Engineer: What surface of the target does the binder cover?

Analyst: A patch of helices and loops on a glutathione transferase from leotiomyceta, including its C-terminal tail. The structures, and each change's effect on binding, are computed rather than measured.

Engineer: The target is: MGYFEQWASVEMANFDAVARPLQWEIIFKPITGESKNEELVHSLLATLAQKLDVYDRAILTKQKYMAGDTFTLVDIFYMPLMSYMFRMGFGHMITDRANVKAWWESVSSRDSWKRFGVGATV

The starting minibinder, our first template, is: MTPEEKRELARAIAERQFRRNPDASPAARERYFDRVLEVLEEYPDNELLMEAVRAFLEGEDTEESIIAGHALHLDILRVAFGPGYLSGRRR

Predicted complex (target, then binder):
Amino acid sequence: MGYFEQWASVEMANFDAVARPLQWEIIFKPITGESKNEELVHSLLATLAQKLDVYDRAILTKQKYMAGDTFTLVDIFYMPLMSYMFRMGFGHMITDRANVKAWWESVSSRDSWKRFGVGATV
Amino acid sequence: MTPEEKRELARAIAERQFRRNPDASPAARERYFDRVLEVLEEYPDNELLMEAVRAFLEGEDTEESIIAGHALHLDILRVAFGPGYLSGRRR
């Protein structure tokens, strides 16, 4: 198993597994007319805070990007859901963690993200 | 694009969106479909939107397709709820 696949699995199991249900509850359920599960939202936010502490203190202290010292597709896996943290009103969870903040500023400065990061019709 | 082509495209987008949530109600799927169709109708000749749609539907995990899917969902939410809905700012 290569380093890419290991770090992609870390993203899926630790970030996507928490952040995607959170996005669904807060952002997408209003579109579909479904009721928000408040208890689940609170639980997901607590878990996400714990996960972000690990990224900040244990991973991004040792490497610039989520899969090492170079930008890879693994970083891109984080980016949509990370951006929704700001839109949901939880941007402080990123900006209060220095290494997570620095990582986000680095990856979100890419031309591909700048082109589409606010939507195609803006 | 013809009205039928827009509906076909909106259907494909909705099917991709709900692939990971197969238990979503018919009503939830229909409301999402309607919002996608509104975006396509409001911006019928928007080249960036069409690029985002095509990349989203191709389904490959690439930088372009992931970011395009994000852009498409921002456009859907903006049309459905207005630009302030996506800001995350408290006022």
């Amino acid at each position: 198993m290569g380093y890419f696949e290991q770090w992609a699995s870390v993203e899926m199991a630790n970030f996507d597994a928490v952040a995607r249900p959170l996005q669904w509850e807060i952002i997408f359920k209003p579109i579909t007319g479904e009721s928000k599960n408040e208890e689940l939202v609170h639980s997901l936010l607590a878990t996400l805070a714990q996960k972000l502490d690990v990224y900040d203190r244990a991973i991004l202290t040792k490497q610039k990007y989520m899969a090492g010292d170079t930008f890879t597709l693994v970083d891109i896996f984080y980016m949509p859901l990370m951006s929704y943290m700001f839109r949901m009103g939880f941007g402080h969870m990123i900006t209060d963690r220095a290494n997570v903040k620095a990582w986000w500023e680095s990856v979100s400065s890419r031309d591909s993200w700048k082109r589409f990061g606010v939507g195609a019709t803006v | 694009m013809t009205p039928e082509e827009k509906r076909e495209l909106a259907r494909a987008i909705a099917e991709r969106q709900f692939r990971r949530n197969p238990d979503a109600s018919p009503a939830a799927r229909e409301r999402y479909f309607d919002r996608v169709l509104e975006v396509l109708e409001e911006y019928p000749d928007n080249e960036l939107l069409m690029e985002a749609v095509r990349a989203f539907l191709e389904g490959e995990d690439t930088e372009e397709s992931i970011i395009a899917g994000h852009a498409l969902h921002l456009d859907i939410l903006r049309v459905a709820f207005g630009p302030g809905y996506l800001s995350g700012r408290r006022r």

Each step changes the template, the best design so far. What does A28N in helix 2 do?

Analyst: The start has no reliable placement, so the alanine's contacts are unknown. Predicted binding stays similar. The placement remains uncertain, and alanine stays.

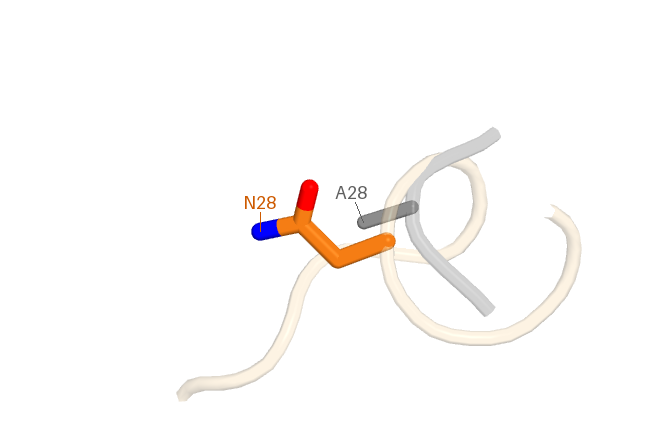
A28N, with the old binder overlaid on the new pose, the old side chain gray and the new orange; target residues, blue in close-ups, are too distant to appear. Each close-up shows one of several predicted models, with close polar atoms joined by dashes; a bond that most other predictions lack is treated as absent in the text.

Engineer: And Y43N in a loop, A55V in helix 3 and I67Y in helix 4?

Analyst: Again, the old contacts are unknown. This comes out ahead in the prediction and becomes the template. Y67 meets target I76, S112, W113 and F116, N43 touches target T121, and V55 lacks a consistent partner. Nonpolar burial may help, but no change is isolated.

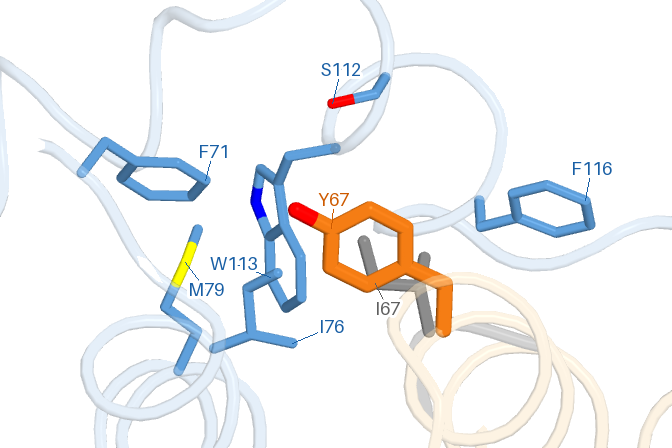
I67Y beside target I76, S112, W113 and F116.

Engineer: What about N21V, R35L and L74V?

Analyst: Loop residue N21 touches target W24, R35 in helix 2 grazes target I31, and L74 in helix 4 meets target Y84, R87, V118 and G119. The variant ranks about level, so the template stands. L35 rests against target I31 while V74 loses target Y84, possibly offsetting effects.

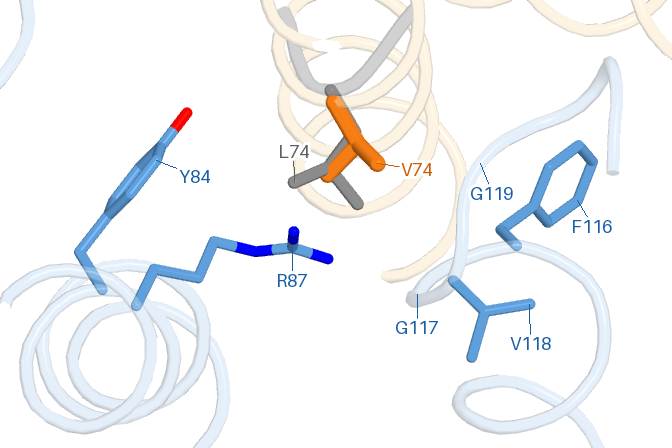
L74V near target Y84, R87, V118 and G119.

Engineer: L49A, in helix 3?

Analyst: The leucine lies against target A120. The predicted effect is neutral, and leucine stays. Alanine makes no lasting contact, but binder A71 picks up target A120, perhaps compensating.

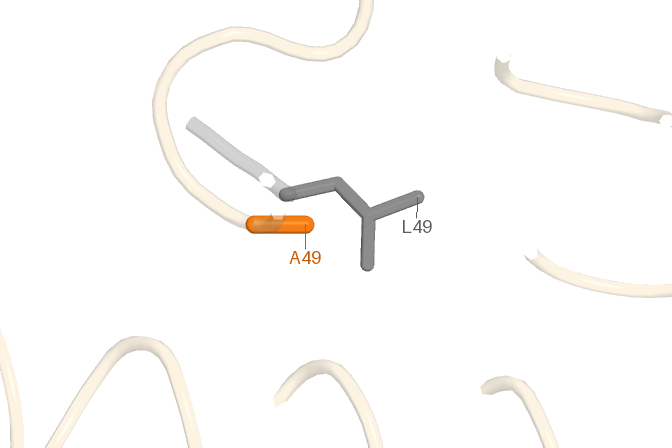
L49A, with the old binder overlaid on the new pose.

Engineer: How does I76P in the binder's helix 4 fare?

Analyst: That isoleucine only brushes target I31. Predicted binding is weaker, with no reliable placement, so the change is dropped. Proline lacks a backbone NH and probably disrupts the helix.

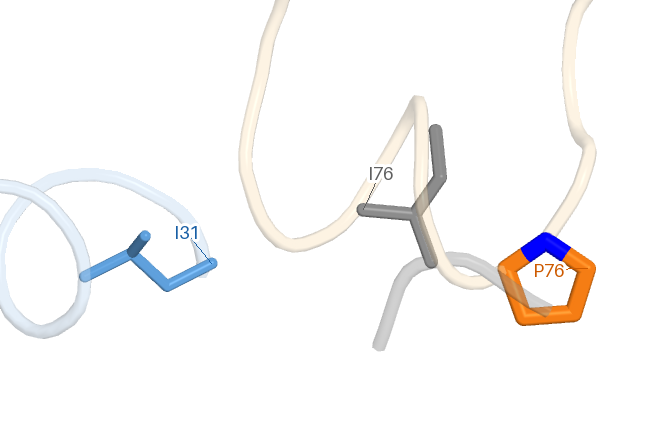
I76P beside target I31.

Engineer: And A71P, in the same helix?

Analyst: The alanine sits against target F116 and G119. The variant ranks far worse and is discarded. Its placement is uncertain; proline may distort the helix right where it meets the target.

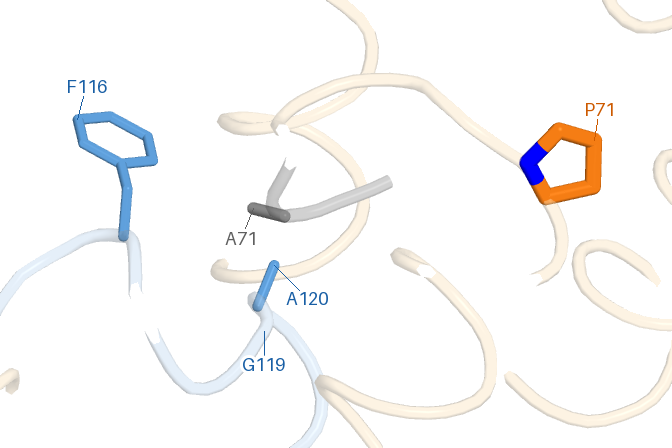
A71P overlaid on the earlier pose, near target F116, G119 and A120.

Engineer: What does I76M do?

Analyst: Again, the isoleucine just grazes target I31. The modelled interaction gets much stronger, giving a new template. Methionine settles against that residue, suggesting that a longer, flexible nonpolar chain reaches it better. Binder R35 also hydrogen-bonds to target I31's backbone, and binder A52 meets target F116.

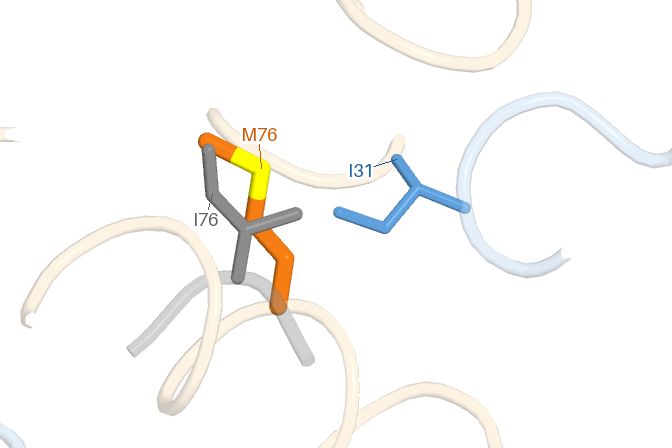
I76M beside target I31.

Engineer: A68V, L74T and L86Q together?

Analyst: A68 skims target F116, L74 contacts target Y84, R87, V118 and G119, and loop residue L86 brushes target R87. This comes out far behind in the prediction and is dropped. No dependable placement remains. Threonine may sacrifice nonpolar contact, and two more beta-branched residues could strain helix 4, but the causes are inseparable.

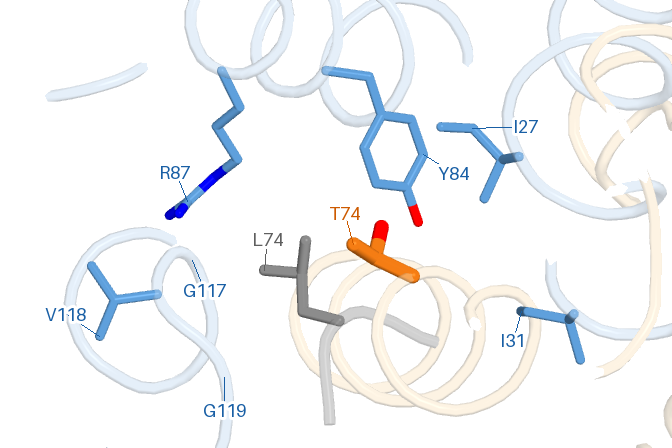
L74T overlaid on the earlier pose, near target Y84, R87 and V118.

Engineer: What about N43Y, restoring the starting residue?

Analyst: The asparagine touches target T121. Predicted binding is stronger, and tyrosine joins the template. It keeps that partner, while binder A68 gains target F116 and binder R78 gains target V122. The broader ring may seat the target's tail better.

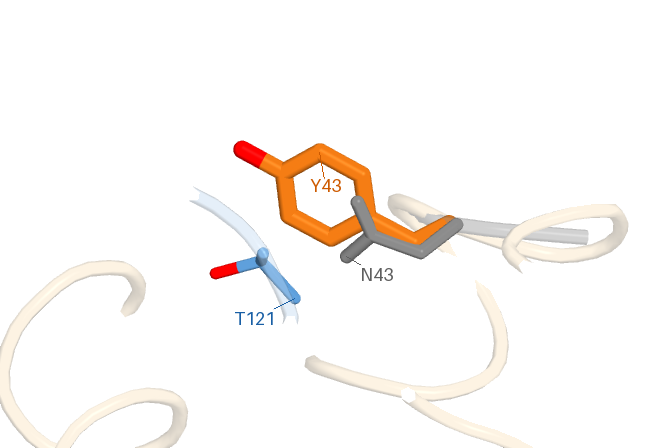
N43Y beside target T121.

Engineer: And A71I?

Analyst: The alanine still meets target F116 and G119. The predicted effect is negative, so the template holds. Isoleucine touches target F116 and A120, but binder H70 loses its hydrogen bond to target G117's backbone. Extra bulk probably pushes the tail away.

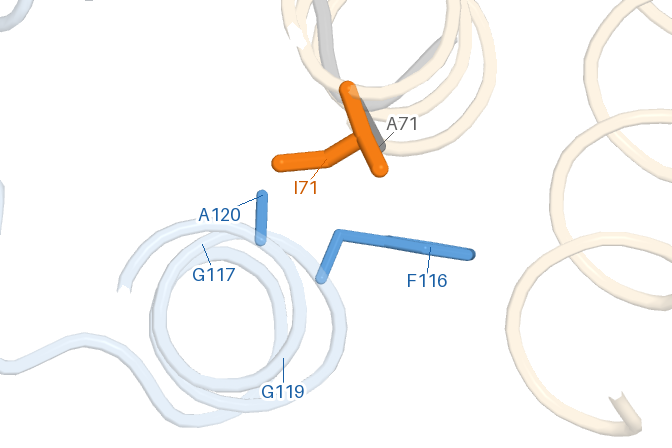
A71I among target F116, G117, G119 and A120.

Engineer: How about I66P, L74R, D75L and L86R?

Analyst: I66 contacts target I76 and F77, both leucines touch target Y84, and D75 hydrogen-bonds to target A120 and T121. The modelled interaction gets much weaker, and none is kept. With no reliable placement, possible causes include a helical proline, lost hydrogen bonds and positive charge near target R87.

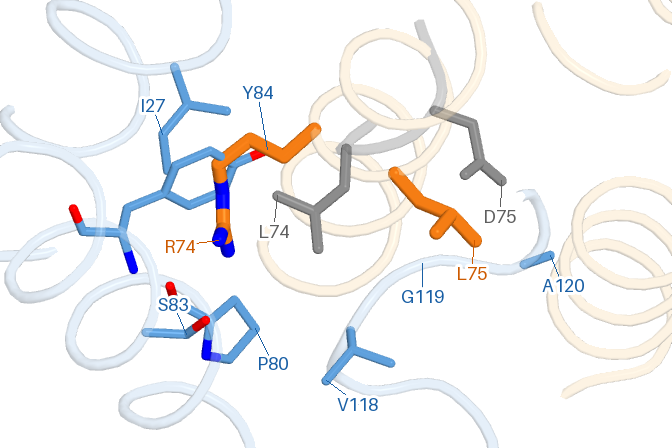
L74R and D75L overlaid on the earlier pose, near target Y84, V118, G119 and A120.

Engineer: R89G, near the binder's end?

Analyst: The arginine has only faint contact with target R87, M88 and G89. Predicted binding is essentially unchanged, and arginine stays. The new glycine still grazes target R87, so this loop side chain seems to contribute little.

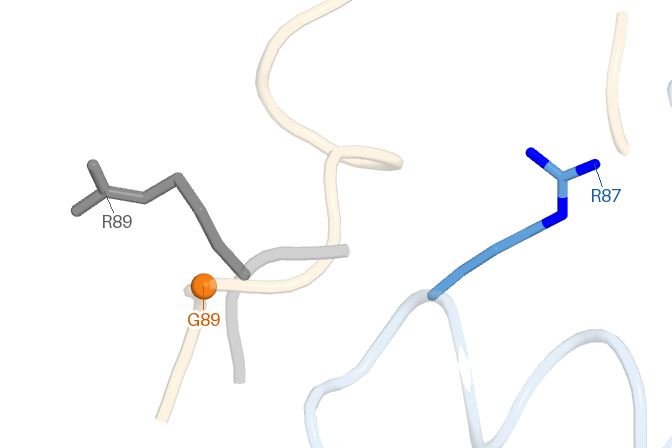
R89G near target R87.

Engineer: What does L48F in helix 3 do?

Analyst: The leucine rests on target F116 and A120. The variant ranks about the same and isn't adopted. Phenylalanine keeps both partners and adds target R115, so the ring apparently fits without adding much.

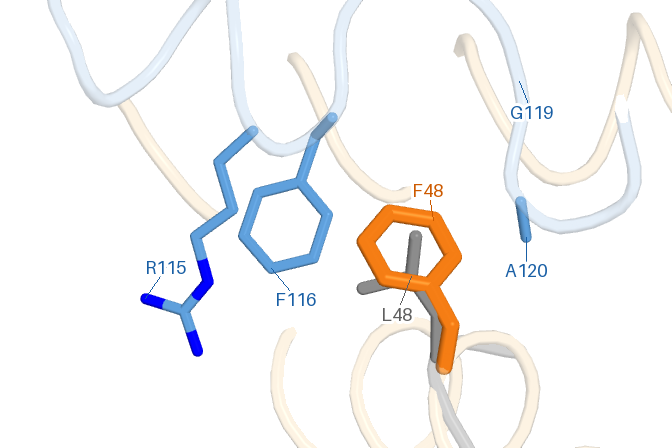
L48F beside target R115, F116 and A120.

Engineer: And reverting with Y67I?

Analyst: The tyrosine contacts target I76, M79, S112, W113 and F116. The prediction comes out level, leaving tyrosine in the template. Isoleucine retains target S112, W113 and F116, which may suffice. That cautions against crediting tyrosine for the earlier gain.

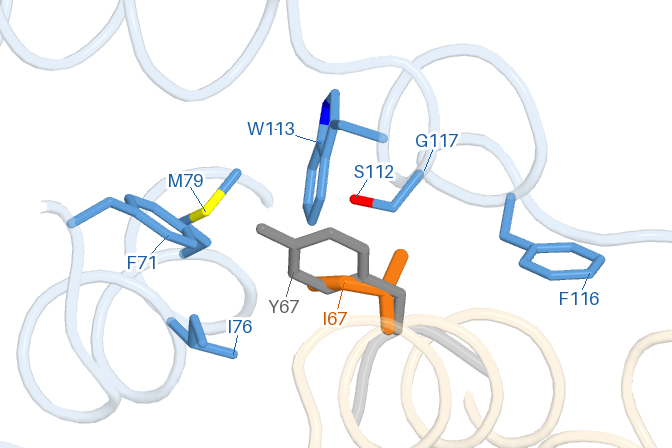
Y67I among target I76, M79, S112, W113 and F116.

Engineer: What about E51D, Y67L, A71G and R91E?

Analyst: E51 in helix 3 forms a salt bridge with target R115, Y67 covers the patch around target W113, A71 meets target F116 and G119, and terminal R91 has no regular partner. The set ranks better and becomes the template. D51 keeps the bridge, L67 trades target M79 for P80, and E91 stays free. G71 forms a backbone-to-backbone hydrogen bond with target A120. Glycine may let the tail approach more closely, though no change can take sole credit.

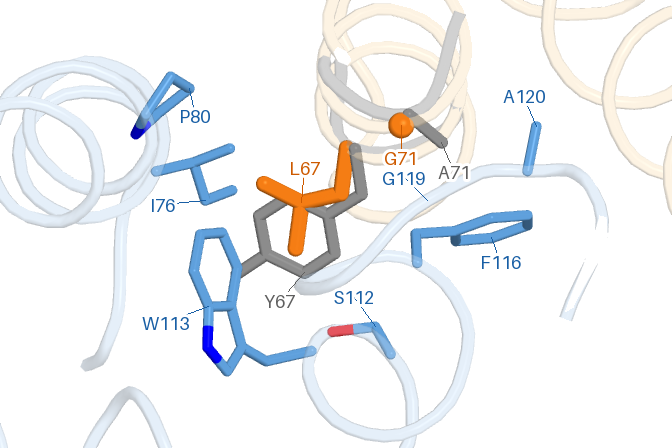
Y67L and A71G near target P80, W113, F116 and A120.

Engineer: Y32F, in helix 2?

Analyst: The tyrosine leans on target I31. Predicted binding is weaker, so tyrosine stays. Phenylalanine keeps that contact, while binder Q17 loses target F28 and binder N46 loses target T121. The contacts don't explain why the hydroxyl matters.

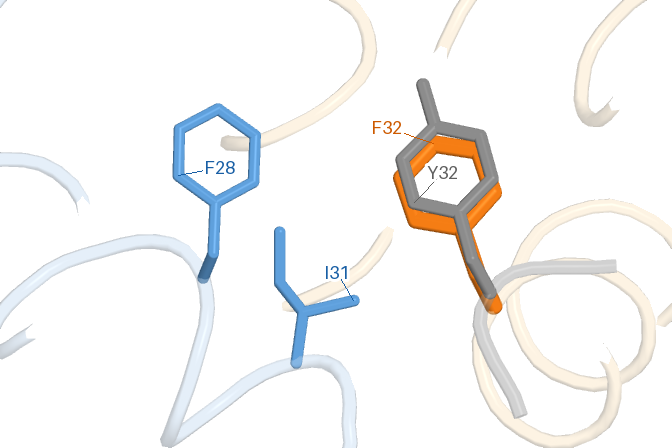
Y32F beside target F28 and I31.

Engineer: And D75L alone, in helix 4?

Analyst: The aspartate touches target G119 and hydrogen-bonds to the target's A120 and T121 backbone and T121 side chain. The predicted effect is strongly negative, and aspartate stays. Leucine finds no stable partner, and binder Y43 and N46 lose target T121. The carboxylate probably anchors the tail through bonds that leucine cannot make.

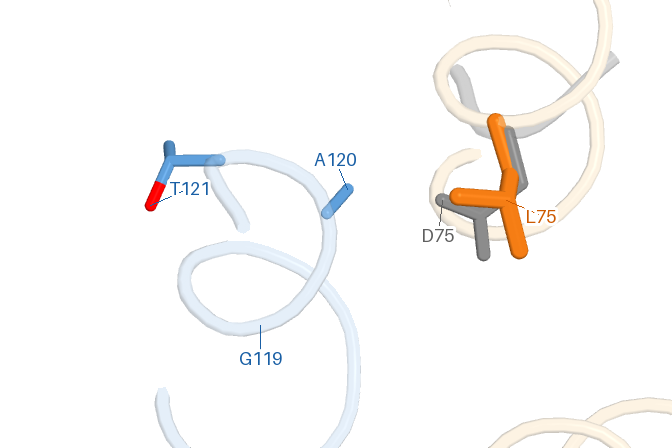
D75L near target G119, A120 and T121.

Engineer: Which design is best overall?

Analyst: The one carrying E51D, A55V, I67L, A71G, I76M and R91E relative to the start. Its predicted binding is far stronger, with a confidently modelled interface. Its sequence is: MTPEEKRELARAIAERQFRRNPDASPAARERYFDRVLEVLEEYPDNELLMDAVRVFLEGEDTEESILAGHGLHLDMLRVAFGPGYLSGRRE

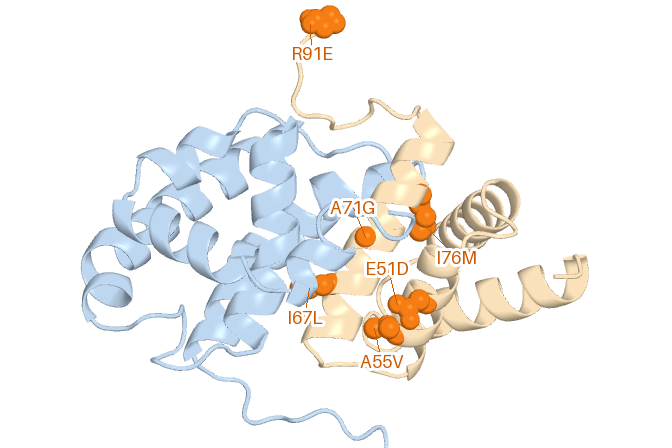
The final complex, with the target pale blue, the binder pale orange and side chains that differ from the start as orange spheres.

Engineer: So what does this target want from a binder?

Analyst: The predictions favor an interface carried largely by helix 4, combining hydrogen bonds to the target's tail with nonpolar contact beside it. Single changes support aspartate at binder position 75 and tyrosine at 43, both facing target T121, plus methionine at 76 and tyrosine at 32, both facing target I31.

Binder position 71 appears to need a small residue, while 67 accepts different hydrophobic side chains against target W113 and F116. Less directly, grouped changes suggest keeping 74 nonpolar near target Y84 and V118, and 51 acidic opposite target R115. The predictions argue against proline in helix 4, bulk at 71, and trading the hydrogen bonds of binder D75 for a nonpolar side chain.